# Recognition of a PRD domain by a nanobody

The nanobody covers a largely helical surface of a PRD domain-containing protein from *Entomospira*, where hydrophobic and aromatic side chains are bordered by polar and charged ones. No binder here has been made or assayed, so every structure and outcome is a prediction.

Target sequence: MDRFNVLRSGGVIDRDTYEQLIRILDKLEIHRDLPISDENGSGLMVYLGLMLMRFKRNEVSAPMASELFEEFKVHKSYYSIALEVIEEIEAMIDLHIPESERQYLVANIFTILDPDGKK

Starting nanobody: QVQLQESGGGLVQAGGSLRLSCAASGRTSSIIAMGWFRQAPGKEREFVAAIRVPRGSTKYVDSVKGRFTISRDNSKNTVYLEMNSLKPEDTAVYYCGALVAFVAGFDHPEYYNYWGQGTQVTVSS

Computed backbone of the complex, before any changes:
């Protein structure tokens, strides 16, 4: 929760986005049984906040370097799970997430899934 | 858990030089970028320079280009900021940050997950 307060008080995200993030993360923890902790989930929290604020400005992130993104796709079962999480987020926000944003969401979800046990 | 420790701050005359160091410890394998930020009294923490750990690409705020150089040692656990041609407006507390989130930009302090305690740099006129 400290990360949400820092983003809110710093003007990075507005109140509506802050409340939406809380709802998204709560639903992901409950419905996906996603093992989110303060340590492994901070990247996803930051990224979602920034992404939602970009959408309000009709902006999108620059794409991930393709050779880096290919490294995530190699883990086929974890990649498939990350795509399912992204689809749930899309349903919650009632928006299609552009490819460049999906690439970064995959990477940040992998931090939570931790397929290699390195993180 | 990443711990960061800055060193190398101090008082210098305008036109002088300082070298800041930031040593990272703990779970350093998760670090994808390290950066230097600064905060003058009554101001927000602002971006100075950053380096991506695996590939070494760098970024600088325009006001320090050509004067400051960010680098890291072969151990990949320490980054440096060489500050030359210092000006009074460079006076601030300088913070080292570590980024473990995958994001497109790495020049926003709000993206960084871990911070050092800061080191004071004072440039006298």
């Amino acid at each position: 929760m400290d990360r949400f307060n820092v983003l809110r008080s710093g003007g990075v995200i507005d109140r509506d986005t802050y409340e939406q993030l809380i709802r998204i993360l709560d639903k992901l923890e409950i419905h996906r049984d996603l093992p989110i902790s303060d340590e492994n989930g901070s990247g996803l929290m930051v990224y979602l906040g920034l992404m939602l604020m970009r959408f309000k400005r009709n902006e999108v992130s620059a794409p991930m370097a393709s050779e880096l993104f290919e490294e995530f796709k190699v883990h086929k079962s974890y990649y498939s799970i990350a795509l399912e999480v992204i689809e749930e987020i899309e349903a919650m926000i009632d928006l299609h997430i552009p490819e460049s944003e999906r690439q970064y969401l995959v990477a940040n979800i992998f931090t939570i899934l931790d397929p290699d046990g390195k993180k | 858990q990443v711990q960061l420790q800055e060193s190398g701050g101090g008082l210098v005359q305008a036109g002088g030089s300082l070298r800041l160091s930031c040593a990272a410890s703990g779970r350093t394998s998760s670090i994808i970028a390290m950066g230097w930020f600064r905060q003058a009294p009554g101001k927000e923490r602002e971006f100075v320079a950053a380096i991506r750990v695996p590939r070494g690409s760098t970024k600088y705020v325009d006001s320090v280009k050509g004067r400051f150089t960010i680098s890291r040692d072969n151990s990949k656990n320490t980054v440096y900021l060489e500050m030359n041609s210092l000006k009074p407006e460079d006076t601030a507390v300088y913070y080292c940050g570590a980024l473990v989130a995958f994001v497109a930009g790495f020049d926003h302090p709000e993206y960084y997950n871990y911070w050092g305690q800061g080191t004071q740099v004072t440039v006298s006129s």

Numbering is sequential along each chain and follows no antibody scheme. The starting interface comes mostly from the binder's CDR3 loop, which reaches from target Arg3, past Gly43 and Leu50, to Phe72 and Asn108. Substitutions are always in the binder, and each design is compared with the working design, the best so far.

## 1. E110F and Y111D

Binder Glu110 makes a backbone hydrogen bond with target Arg3 and touches Val12, while binder Tyr111 rests on target Leu50. In a word, the prediction for E110F with Y111D is worse. No reliable pose emerges. A carboxylate may be a poor partner for leucine, though either substitution could be responsible.

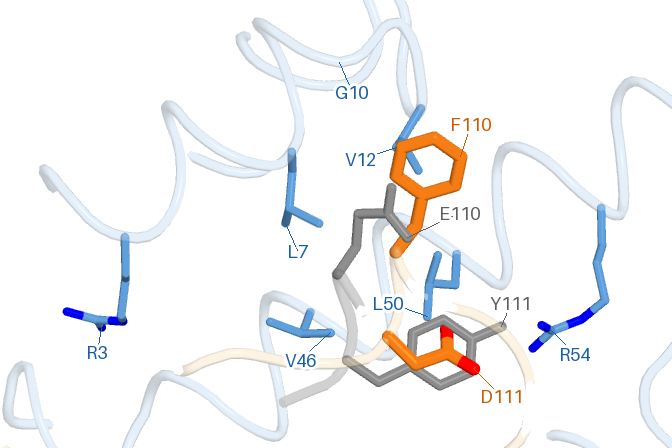
E110F and Y111D near target Arg3, Val12 and Leu50, with old side chains gray, new ones orange and target residues blue. Only one of the repeated predictions is pictured each time, with dashes for its possible hydrogen bonds; some don't hold up in repeat predictions, and the text doesn't count them.

## 2. A104L and Y112F

Binder Ala104 lies against target Tyr104, and binder Tyr112 grazes target Arg3. The A104L/Y112F form is predicted to grip far less tightly. Its placement is uncertain. Leucine may be too large for the alanine's space, but the lost tyrosine hydroxyl could also matter.

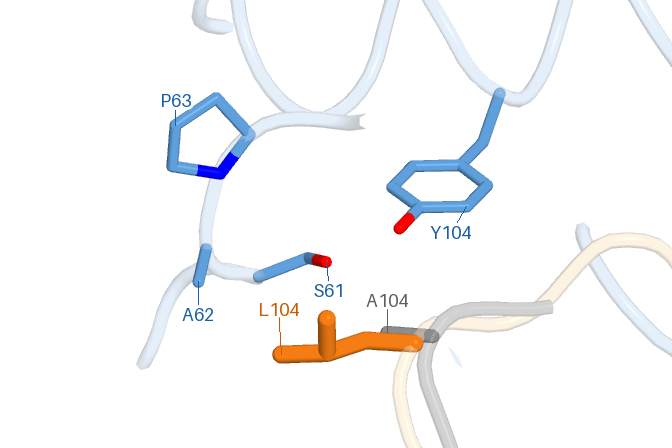
A104L beside target Ala62 and Tyr104.

## 3. A101L and Y111W

Binder Ala101 sits on target Gly43, and binder Tyr111 on target Leu50. The A101L/Y111W variant is expected to bind far less tightly than the working design. The model cannot place it with confidence. Both side chains grow, so crowding is plausible, particularly where an alanine closely approaches a helical glycine.

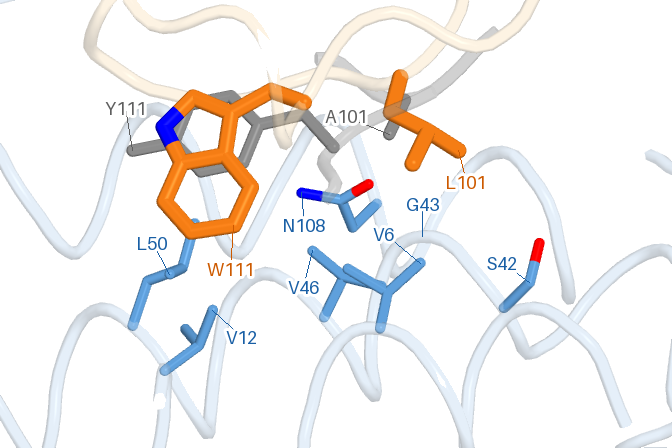
A101L and Y111W near target Gly43, Val46 and Leu50.

## 4. F102Y

Binder Phe102 packs against target Phe72, Ala107 and Asn108, and its backbone hydrogen-bonds to Asn108. Predicted affinity after F102Y stands above that of the working design. The pose shifts, but tyrosine keeps the same partners, so the contacts do not explain the gain. A ring with a polar tip may suit this partly polar site. F102Y is carried forward.

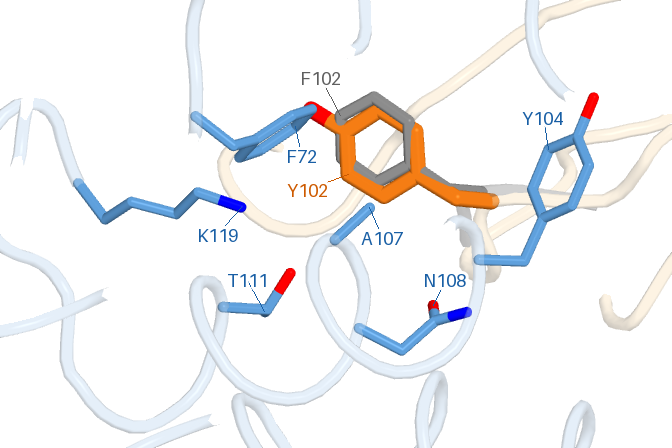
F102Y among target Phe72, Ala107, Asn108 and Thr111.

## 5. R55A

Binder Arg55, in CDR2, forms a salt bridge with target Glu71. The binder bearing R55A is expected to engage the target about as tightly as the working design does. Alanine makes no lasting contact, which suggests that the bridge contributes little, as is common for ion pairs that compete with water. Arg55 stays.

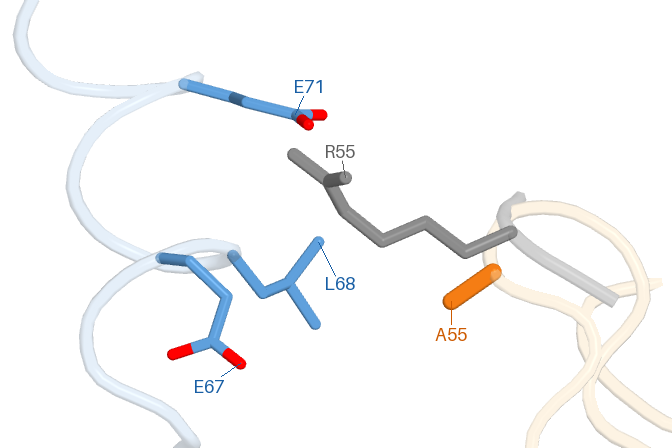
R55A opposite target Glu67, Leu68 and Glu71.

## 6. Y102R

Binder Tyr102 lies against target Phe72, Ala107 and Asn108. The computed verdict on Y102R is much worse. No dependable pose is found. This single substitution shows how sensitive the position is: a flexible, charged chain probably cannot replace a flat ring against phenylalanine and alanine.

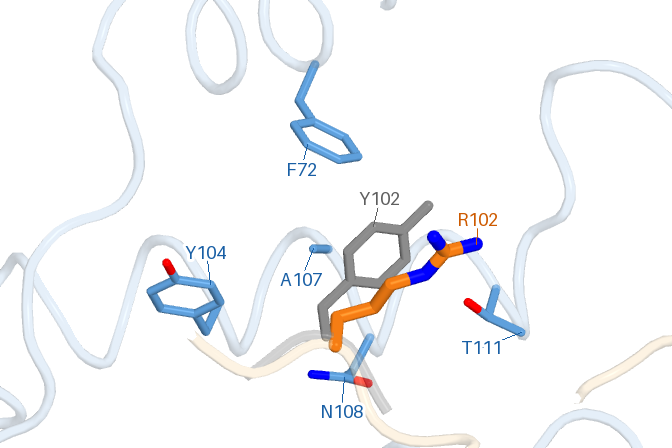
Y102R near target Phe72, Ala107 and Asn108.

## 7. Y102E and Y111F

Binder Tyr102 occupies the site by target Phe72, and binder Tyr111 covers target Leu50. The Y102E/Y111F form is modelled to grip far less tightly. Its position on the target is unresolved. Given the arginine result, trading ring for charge at 102 is the likelier cause, although Y111F is not tested separately.

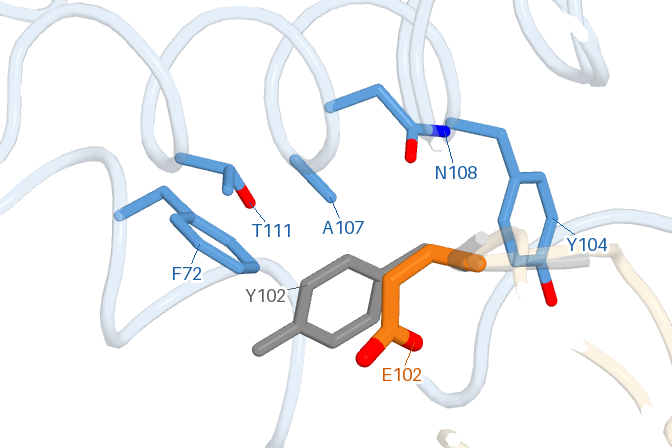
Y102E near target Phe72, Ala107 and Asn108.

## 8. V100N

Binder Val100 only brushes target Ser42 and Gly43. Taken alone, V100N is predicted to bind about as tightly as the working design. The pose shifts and the asparagine hydrogen-bonds to Ser42. The new bond may merely repay the cost of removing water from both groups. Val100 is retained.

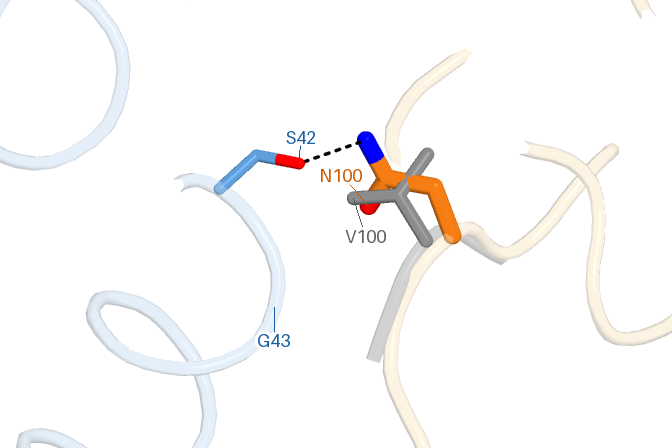
V100N beside target Ser42 and Gly43.

## 9. S57T and A104P

Binder Ser57, in CDR2, has no stable partner, while binder Ala104 now touches target Ala62 and Tyr104. Modelled affinity after S57T and A104P falls below that of the working design.

Thr57 likewise finds no partner. In a shifted pose, the proline meets target Tyr47 and Tyr104 but leaves Ala62, and binder Val103 loses its hold on Tyr47. Proline's constrained backbone may distort the loop, though an effect of S57T cannot be excluded.

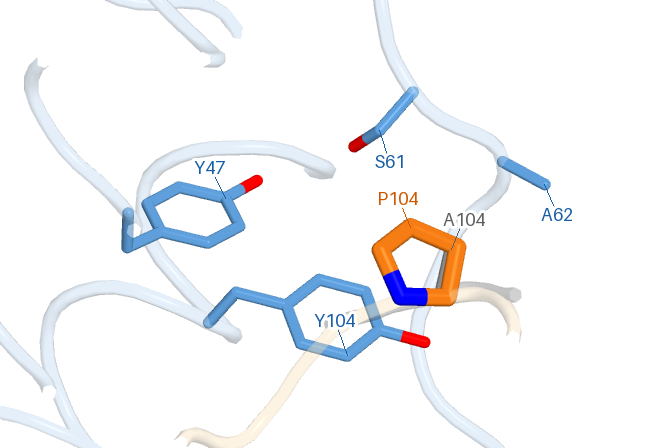
A104P among target Tyr47, Ala62 and Tyr104.

## 10. E110T and Y112T

Neither binder Glu110 nor Tyr112 holds a persistent target contact in the current pose. With E110T and Y112T, the binder is predicted to engage the target far less tightly. It has no convincing pose. Direct contacts offer no explanation; one or both original residues may help shape CDR3.

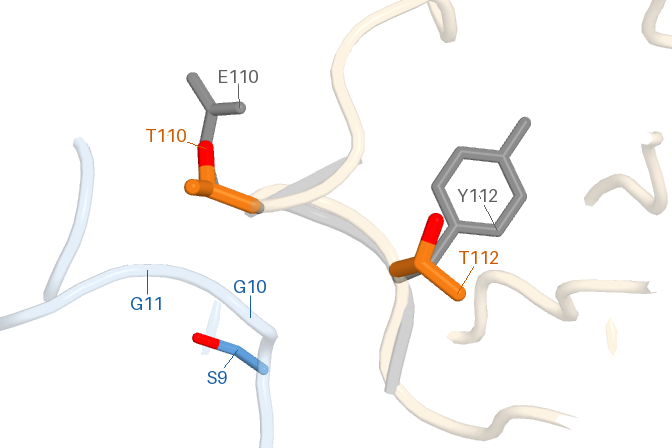
E110T and Y112T, laid onto the earlier design's pose, near target Ser9, Gly10 and Gly11.

## 11. V103F and P109Y

Binder Val103 touches target Tyr47, and binder Pro109 has no regular contact. In a word, V103F with P109Y is predicted to be better.

Phe103 spans target Val46, Tyr47 and Leu50, whereas Tyr109 finds no steady partner. As the pose shifts, binder Tyr102 gains target Thr111 and gives up packing on Asn108, while keeping the backbone hydrogen bond. Binder Arg27 and Ala101 lose their packing on target Glu39 and Val46, respectively. Fuller coverage of a hydrophobic helix face is the likely benefit, but P109Y could act through loop shape. Both substitutions enter the working design.

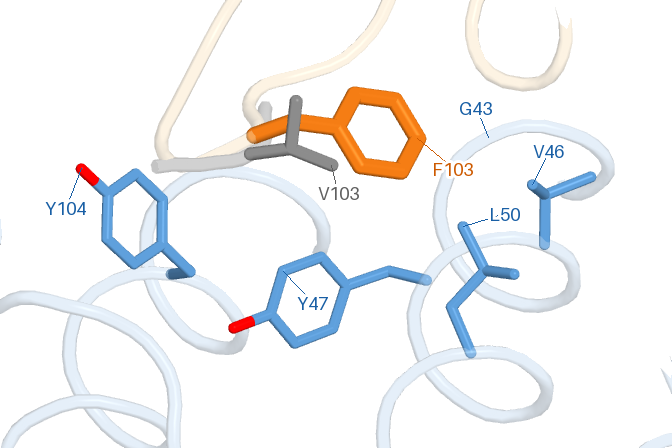
V103F beside target Val46, Tyr47 and Leu50.

## 12. Y102F and F103V

Binder Tyr102 now reaches target Leu68, Phe72, Ala107, Thr111 and Lys119, while binder Phe103 covers target Val46, Tyr47 and Leu50. The Y102F/F103V form is expected to grip far less tightly.

The pose moves: Phe102 packs only on target Phe72, Ala107 and Asn108, and Val103 only on Tyr47. Binder Ala101 and Ala104 pick up target Val46 and Ala62, apparently too little compensation. Tyr109 is still present, so it evidently cannot sustain the earlier gains by itself.

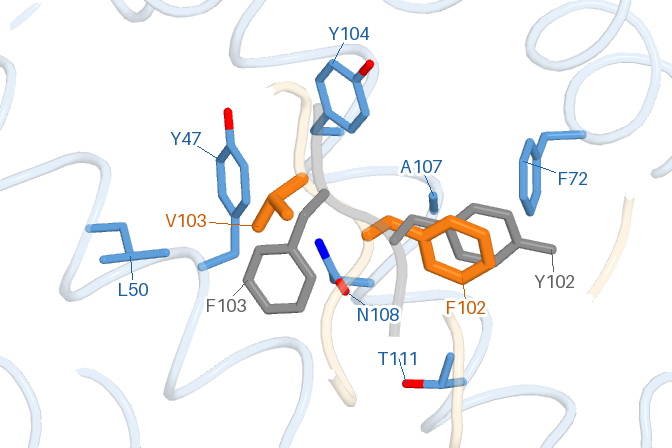
Y102F and F103V near target Tyr47, Leu50, Phe72 and Asn108.

## 13. Y112W

In the working design, binder Tyr112 makes a backbone hydrogen bond with target Arg3. Taken alone, Y112W is predicted to bind less tightly. The pose shifts and that bond disappears, although binder Arg27, in CDR1, gains a salt bridge with target Glu39. The larger ring may displace the backbone from Arg3.

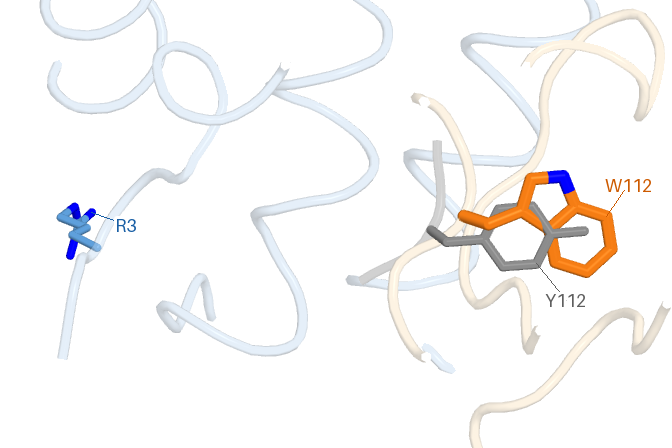
Y112W beside target Arg3.

## 14. Y112A

The same binder tyrosine, with its backbone bond to target Arg3, becomes alanine. Computed affinity after Y112A stands far below that of the working design. No trustworthy pose remains. Alanine could in principle make the same backbone bond, so the tyrosine side chain probably supports the loop, a role that tryptophan fills only in part.

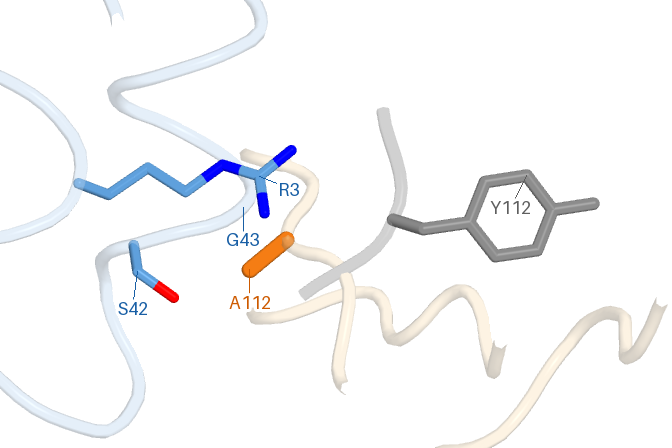
Y112A, laid onto the earlier design's pose, near target Arg3, Ser42 and Gly43.

## 15. Y102L and F103P

Binder Tyr102 and Phe103 cover the target patches around Phe72 and Tyr47, respectively. The binder bearing Y102L and F103P is modelled to engage the target far less tightly. It cannot be reliably positioned. Both rings are gone and proline restricts the backbone, so merely keeping these positions nonpolar seems insufficient.

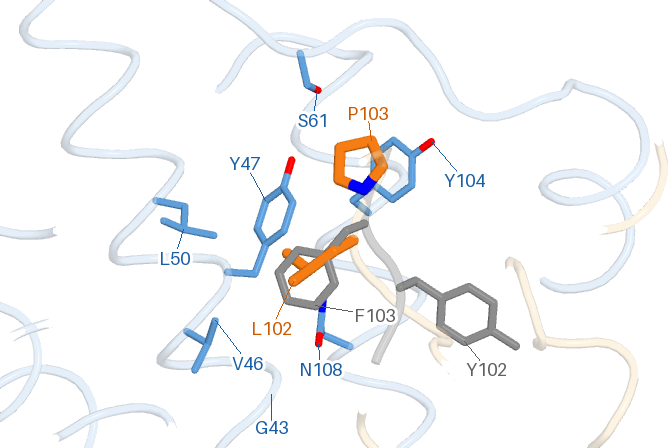
Y102L and F103P near target Val46, Tyr47, Leu50 and Asn108.

## 16. R52F and N113K

Binder Arg52, in CDR2, has no consistent partner, and binder Asn113 hydrogen-bonds to target Ser42. The one-word forecast for R52F with N113K is better.

Phe52 packs against target Leu68. Lys113 keeps a bond to Ser42 and adds one to the backbone of target Glu39, while binder Tyr114 also gains a hydrogen bond to Glu39. A ring suits the leucine, and a long, positive side chain suits the acidic loop, so either or both may help. The pair is carried forward.

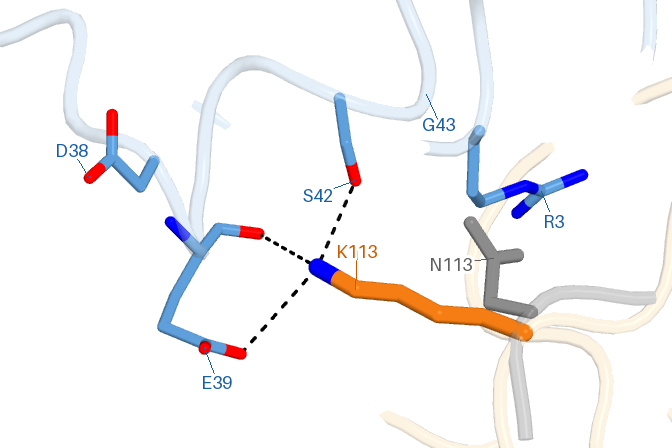
N113K near target Asp38, Glu39 and Ser42.

## 17. S57T and F103V

Binder Ser57 still lacks a stable contact, and binder Phe103 rests on target Val46, Tyr47 and Leu50. The S57T/F103V form is predicted to grip less tightly.

Thr57 remains unengaged, and Val103 keeps only Tyr47. Binder Arg27 trades its salt bridge with target Asp116 for one with Glu39, binder Tyr114 loses its bond to Glu39, and binder Pro54 gains target Leu68. The reduced coverage at 103 is the probable cause, in line with design 12, though S57T is never isolated.

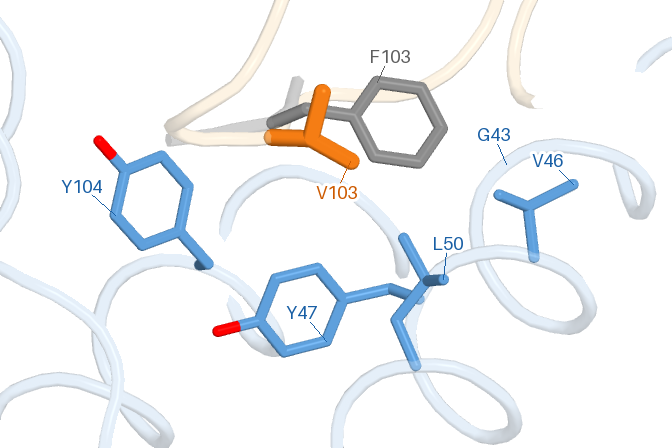
F103V beside target Val46, Tyr47 and Leu50.

## The final design

Design 16 is the best overall, carrying R52F, F102Y, V103F, P109Y and N113K. It is predicted to bind far better than the starting nanobody, with moderate confidence in the modelled interface.

Final sequence: QVQLQESGGGLVQAGGSLRLSCAASGRTSSIIAMGWFRQAPGKEREFVAAIFVPRGSTKYVDSVKGRFTISRDNSKNTVYLEMNSLKPEDTAVYYCGALVAYFAGFDHYEYYKYWGQGTQVTVSS

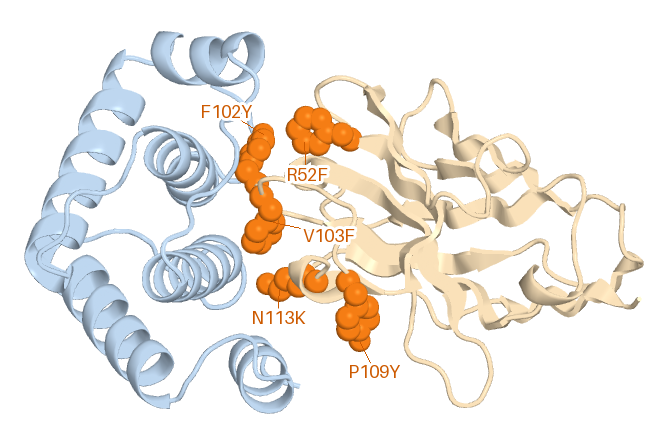
The final complex, with the target pale blue, the binder pale orange and side chains that differ from the start as orange spheres.

## What this target wants

The predictions favor two neighboring aromatic residues in CDR3: tyrosine at 102, against target Leu68, Phe72, Ala107 and Thr111 with a backbone bond to Asn108, and phenylalanine at 103, across target Val46, Tyr47 and Leu50. Alanines at binder 101 and 104 fit against target Gly43 and Tyr104. Binder Tyr111 on target Leu50 and binder Glu110 by target Arg3 also appear worth keeping, although these four positions were changed only in pairs. Tyrosine is preferred at 112, probably for loop support.

At the edges, the predictions favor Phe52 against target Leu68 together with Lys113 at target Glu39 and Ser42. Binder Tyr114 also bonds to Glu39, and binder Arg27 reaches target Asn40, Pro115 and Asp116.

The models argue against charge at 102, loss of the rings at 102 and 103, and replacement of Tyr112, and more tentatively against bulk at 101 or 104 and proline at 103 or 104. Removing a salt bridge at 55 or adding a hydrogen bond at 100 makes little predicted difference.